Client: How does an antibody grip a surface that mixes acidic side chains with exposed hydrophobic ones? My target is a HicB-like antitoxin domain-containing protein from Candidatus Falkowbacteria.

Target sequence: MENKTFQINLIAEKEGGYTVTVPQLPGCVSYGKTIEEAKRNIQEAVSLHLANVKEHNKRDFKSIINKTVFSTVIEIKESCA

Starting Fv: VH: EVQLQQSGAELVKPGASVKLSCTASGFSLDYYYIHWVKQRPEKGLEWIGRINVELGITKYDPKFQDKATITADTSSNTAYLQLSSLTSEDTAVYYCAGSSYRGMDYWGQGTTLTVSS VL: DIQMTQSPASLSASVGETVTITCRASGNIRSQLAWYQQKQGKSPQLLVYNAKTLEDGVPSRFSGSGSGTQYSLKINSLQPEDFGSYYCQHYLIAPYTFGGGTKLEIK

Structure prediction before any mutation:
């Protein structure tokens, strides 16, 4: 399998540390005390999840791997009174 | 067909060590975390730790870090829980269970460990 | 470490009733929560994962809900096979602790 890139979102927690989510894999969530730890943990979780899906549901696996995803930002103007 | 088969009941003396096994059939342990869970009579479930079998990376509840050692052998598709310096508090049923990023969806049948002086 | 507080510890109900079991986490677990059923003398079995998703083969009378620190398992129209013990567990950050359990008994 070629290397596949997954987008991640890091959420700084009030209690410290980071929760990390993967938009392409809803429900796949990890946590780390540092950004580096959070990235390692989510990489491990995603790799294990993909291996499991590939073994048990090849159609879903192909859907995940073949999906093209783009990320961008939008600007929202606040109204002024 | 997918099954976690655990080793048989153990009766051991205090101070000894024991190694419990958990063998998968119908799937490869490489695709799962393997967890170990303790349940004392009429008590709830306690998470001991887990191993990422492919990478050999373990995590433990601090309560068990000096009591338990989790290992795996991918060639035999078997995970192990070694418990050391046994006391009566270690008398329990021990389960192995497999998971990915969701809950533990495969469970072994449990191994009863009795520590008797 | 995140602790799970499960209530009630025991519950008596009749066939056909609807019951709710709750778990509270000591910190935000981001819906990384599972529910298990354990019948006497048997291994636990997964019912719900990721707080709300039913495991394959679980009857639709079971439902999970909640987010953040507060979660619930609801069982509609209890059947004879639903009596037993129920446990929640989080799996956000190790240790992956269980709630104390709820024993559901026939009234």

Consultant: It has to cover the greasy patches while leaving polar groups with partners or water. Numbering runs sequentially along each chain. All structures and binding effects here are computed estimates, still unconfirmed by experiment.

The heavy chain lies along a target helix bearing E44, L48, H49 and N52. The light chain covers strands bearing target I11, E13, T19, V29 and Y31. This design is the first baseline.

Client: I'm considering a variant with heavy Y31->K and light R30->Y, S31->G and Q32->Y. Does it bind better or worse?

Consultant: Far worse, by prediction. In the baseline, heavy Y31 rests on target A51 and E55, light R30 forms a salt bridge with target E13, and light Q32 meets target V29. Losing the bridge may contribute, but the variant has no reliable pose to inspect.

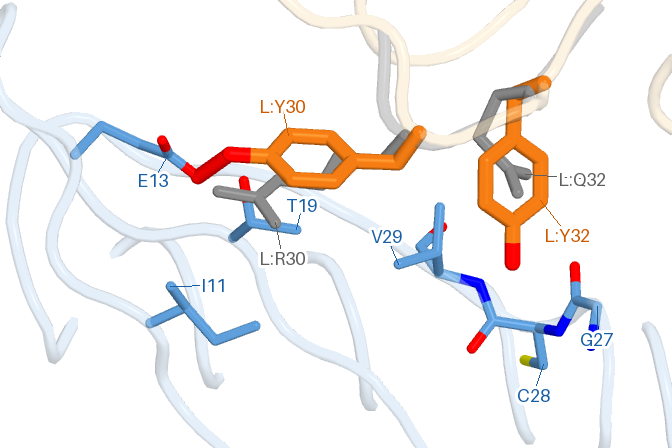
Light Q32->Y and R30->Y near target I11, E13, T19 and V29, with old side chains gray, new ones orange and target residues blue. The close-ups each come from a single predicted structure, whose polar contacts are dashed; the text follows the consensus of the predictions, so the two can differ.

Client: Is binding preserved, improved or reduced after heavy Y33->G and light R30->K?

Consultant: Predicted binding is reduced. Glycine removes the ring that covers target E44 and L48. Lysine keeps the charge but lacks arginine's broad, flat tip. Either could matter, and the variant's placement is uncertain.

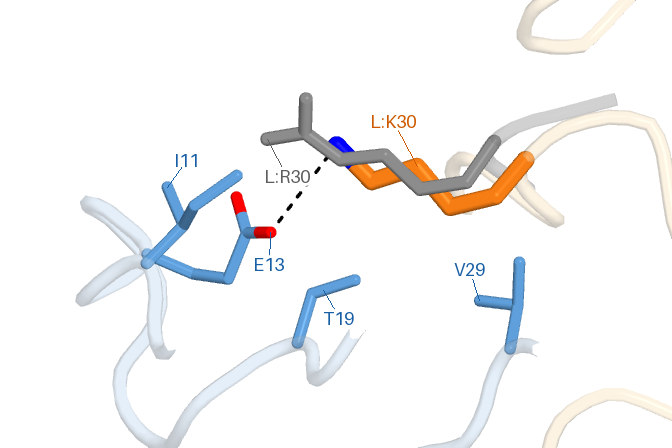
Light R30->K beside target I11, E13, T19 and V29.

Client: Tighter or looser with light R30->L and N50->T?

Consultant: Much looser in the model, again without a dependable pose. Light N50 only grazes target G27, so I suspect the lost arginine. Leucine might cover target I11 but cannot pair with E13.

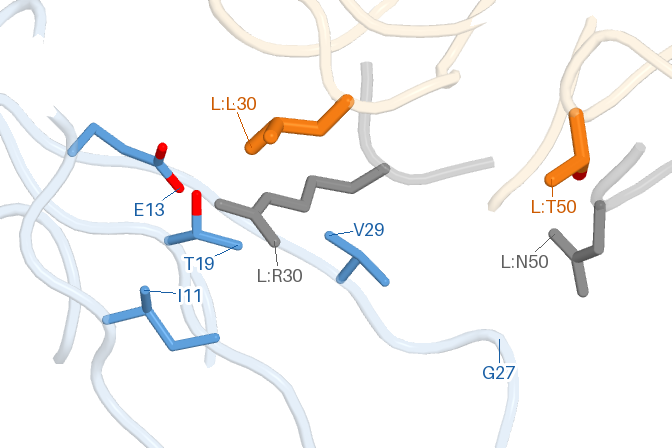
Light R30->L and N50->T near target I11, E13, T19 and G27.

Client: Does light K52->N with I93->S gain or lose affinity?

Consultant: It gains predicted affinity and becomes the baseline. Light position 52 has no lasting target contact either way, and the smaller, polar light S93 still sits against target Y31. Heavy Y31 picks up packing on target N52, while heavy Y32 loses its hydrogen bond to target H56. These shifts don't clearly explain the gain.

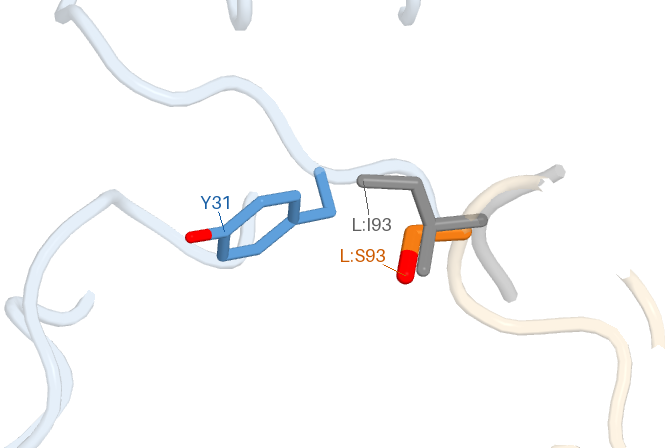
Light I93->S beside target Y31.

Client: Would heavy S100->T with light S31->N be better or worse to order?

Consultant: Better, as computed, so both carry forward. In heavy CDR3, serine only brushes target L48 and N52, whereas threonine settles against them. Its extra methyl plausibly fills a small gap, though it isn't tested apart from light N31, which stays clear of the target.

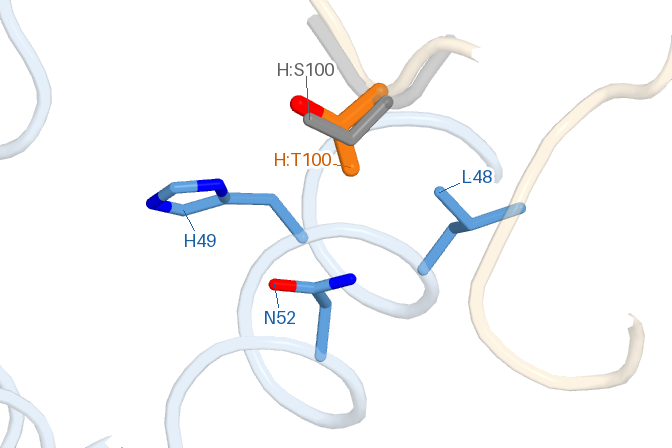
Heavy S100->T near target L48, H49 and N52.

Client: What happens to binding with heavy Y32->I and K59->D plus light Q32->Y and L92->V?

Consultant: It is predicted to fall sharply, and no convincing pose emerges. Isoleucine cannot reproduce heavy Y32's hydrogen bond to target N52. The other edits may add acid near target E44, crowd target V29 and weaken packing on target Y31.

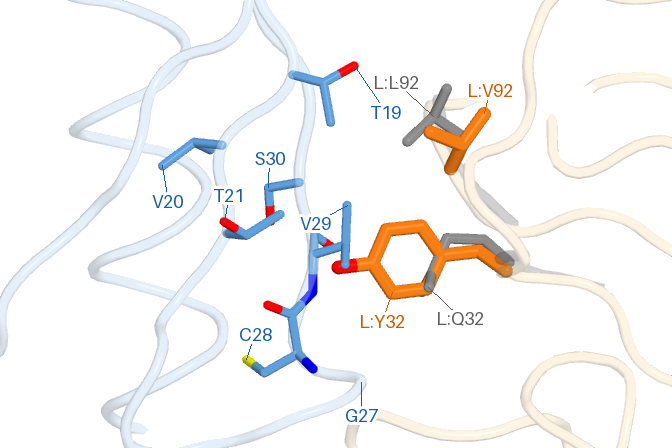
Light Q32->Y and L92->V laid onto the earlier design's pose, near target T19, V29 and S30.

Client: Tighter or looser after heavy Y33->T, K59->W and Y101->W with light S93->R?

Consultant: Much looser, the model says. Light R93 gains a salt bridge to target E15, heavy W59 leans on target E44, and heavy W101 keeps the hydrogen bond to target H49. But heavy T33 hardly reaches target E44 and L48, and heavy Y31 and Y32 lose their hydrogen bonds to target N52. The new contacts apparently cannot make up for a loosened heavy CDR1.

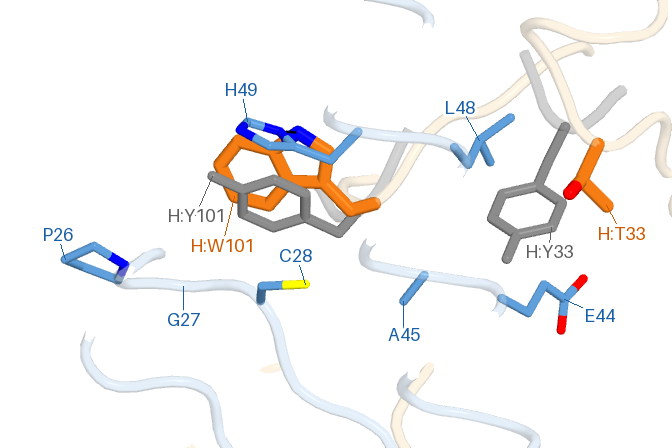
Heavy Y101->W and Y33->T near target G27, E44, L48 and H49.

Client: Tell me whether heavy E54->Y with Y101->K gains or loses affinity.

Consultant: Neither; predicted affinity is about unchanged, so the baseline stays. Heavy Y54 reaches target S47 and A51, which glutamate didn't engage. Heavy K101 keeps the packing on target G27, C28 and H49, trading a hydrogen bond to H49 for one to the P26 backbone. Heavy CDR2 closes on target E44, but heavy Y33 leaves it and heavy Y32 loses its bond to target N52. Gains and losses seem to cancel.

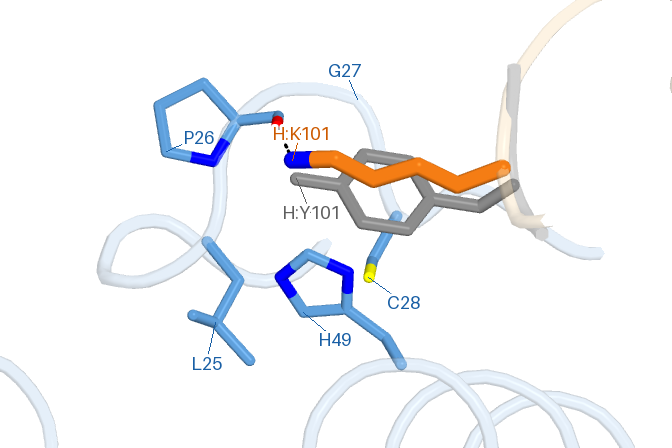
Heavy Y101->K near target P26, G27, C28 and H49.

Client: Is heavy Y32->Q with light R30->H, N50->Q and L92->V better or worse than the baseline?

Consultant: Worse, by prediction. Light H30 still covers target I11 and T19, but offers E13 a hydrogen bond in place of the salt bridge. Heavy Q32 and light V92 only skim target N52 and Y31, respectively. Closer packing of light Q50 on target G27 seems too little compensation.

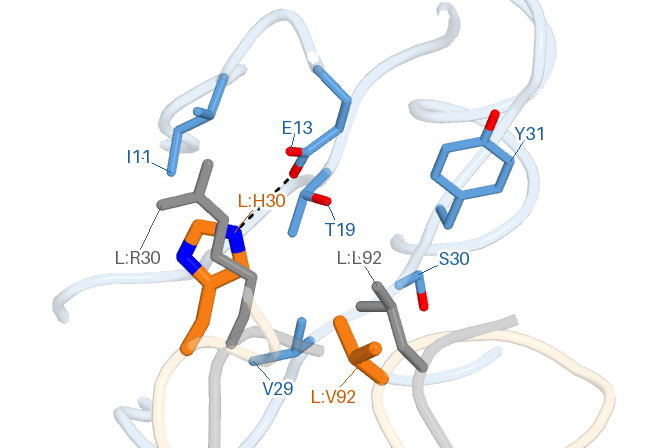
Light R30->H and L92->V near target I11, E13, T19 and Y31.

Client: Do heavy D30->T and light E55->A preserve, improve or reduce binding?

Consultant: They improve modelled binding and join the baseline. Neither position holds a target contact before or after, so contacts don't explain it. Removing negative charge might help opposite an acidic site, but that is conjecture.

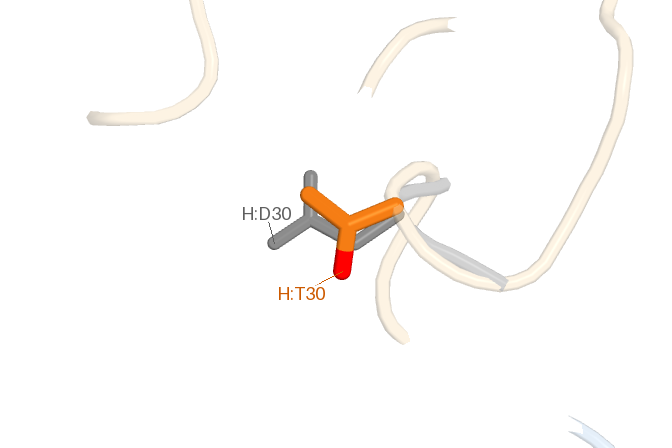
Heavy D30->T, with no target residue close enough to be drawn.

Client: Tighter or looser with heavy E54->Y and light Y96->A?

Consultant: Neither, really, in the prediction, and the baseline stands. Heavy Y54 again covers target S47 and A51, and heavy L55 and I57 meet target E44. Against that, heavy Y32, Y33 and T100 each give up some hold on the helix. Light position 96 doesn't engage the target with either side chain.

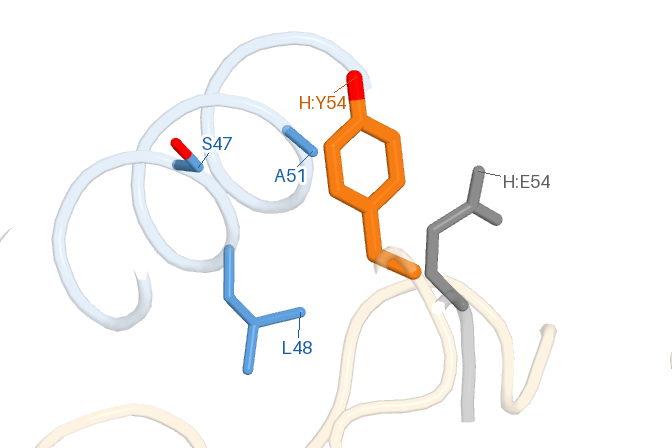
Heavy E54->Y beside target S47, L48 and A51.

Client: Is affinity gained or lost with heavy N52->F and light R30->K?

Consultant: Much predicted affinity is lost, and the pose is unresolved. Heavy N52 donates a hydrogen bond to target E44, which phenylalanine cannot do, and the ring may not fit. Light K30 again accompanies another edit, so its share is unknown.

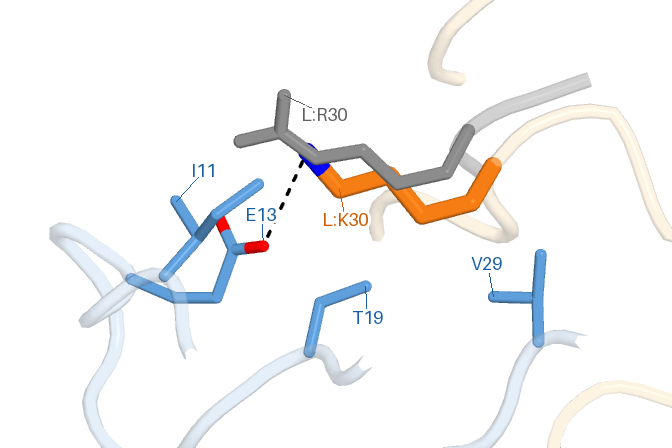
Light R30->K near target I11, E13, T19 and V29.

Client: If I order heavy Y101->L with light N50->H, should I expect better or worse binding?

Consultant: Expect about the same, leaving the baseline in place. Heavy L101 keeps target C28 and H49 covered and lets go of G27, which light H50 now meets. That suggests this patch doesn't require an aromatic ring at heavy position 101.

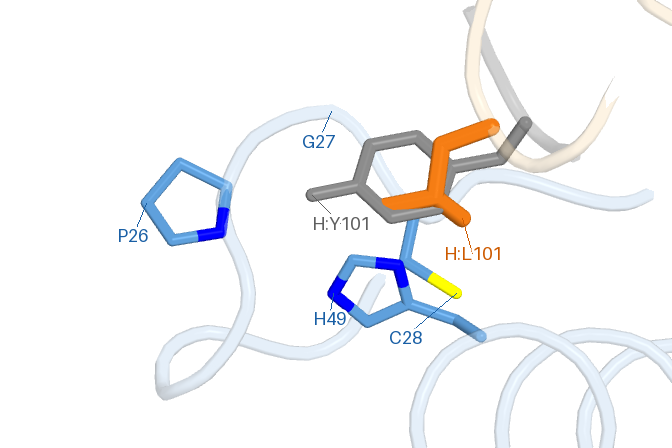
Heavy Y101->L near target G27, C28 and H49.

Client: How does binding fare with heavy Y32->V, Y33->L, I57->R and S99->I?

Consultant: Computed binding is greatly reduced. Heavy V32 loses the hydrogen bond and packing at target N52, heavy L33 retains only target L48, and heavy I99 finds no stable contact. Heavy R57 forms a salt bridge with target E44, but charge pairing there seems a poor substitute for the tyrosines.

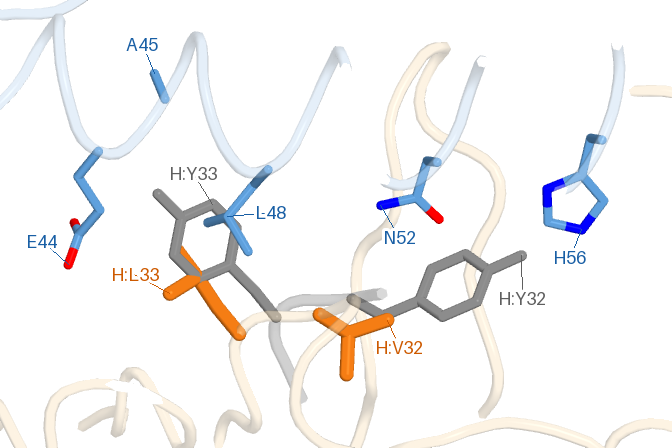
Heavy Y33->L and Y32->V near target E44, L48, N52 and H56.

Client: Tighter or looser after heavy L29->I, E54->Y and Y101->K with light Y96->A?

Consultant: Tighter, as modelled, and all are kept. Heavy Y54 now spans target S47, L48 and A51, heavy N52 also meets L48, and heavy K101 bonds to the target P26 backbone. Heavy L55 and I57 close on target E44, though heavy Y32, Y33 and T100 again cede contacts. Heavy I29 and light A96 stay off the target. Earlier pairs of these edits were neutral, so the gain could come from the combination or indirectly from heavy I29.

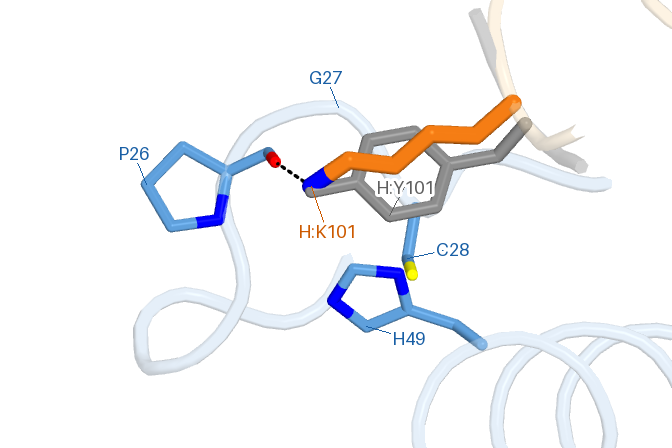
Heavy Y101->K beside target P26, G27, C28 and H49.

Client: Which design comes out best overall?

Consultant: That last variant. It is predicted to bind far better than the start, with moderate confidence in its interface.

Final Fv: VH: EVQLQQSGAELVKPGASVKLSCTASGFSITYYYIHWVKQRPEKGLEWIGRINVYLGITKYDPKFQDKATITADTSSNTAYLQLSSLTSEDTAVYYCAGSTKRGMDYWGQGTTLTVSS VL: DIQMTQSPASLSASVGETVTITCRASGNIRNQLAWYQQKQGKSPQLLVYNANTLADGVPSRFSGSGSGTQYSLKINSLQPEDFGSYYCQHYLSAPATFGGGTKLEIK

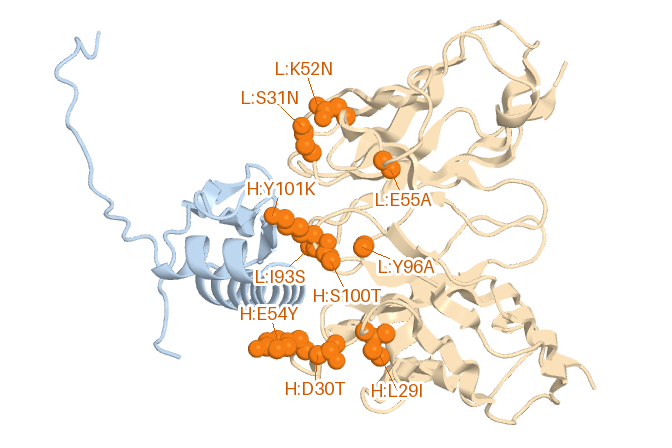
The final complex, with the target pale blue, the binder pale orange and side chains that differ from the start as orange spheres.

Client: So what does this target want from a binder?

Consultant: Along the helix, the predictions favor tyrosines at heavy 31, 32 and 33, covering target L48 through H56, with room for another at heavy 54. Target E44 suits polar partners, heavy N52 and K59, flanked by hydrophobic heavy L55 and I57. Heavy 101 is more flexible, accommodating tyrosine, leucine or lysine against target C28 and H49.

On the strands, they favor light R30, which both covers target I11 and T19 and pairs with E13. Light Q32 sits on target V29, with light L92 and a small S93 on target Y31.

They disfavor variants that replace light R30, shrink the heavy CDR1 tyrosines or put a bulky hydrophobe at heavy 52, even where new salt bridges form. Since edits always come in groups, each single-position preference remains an inference.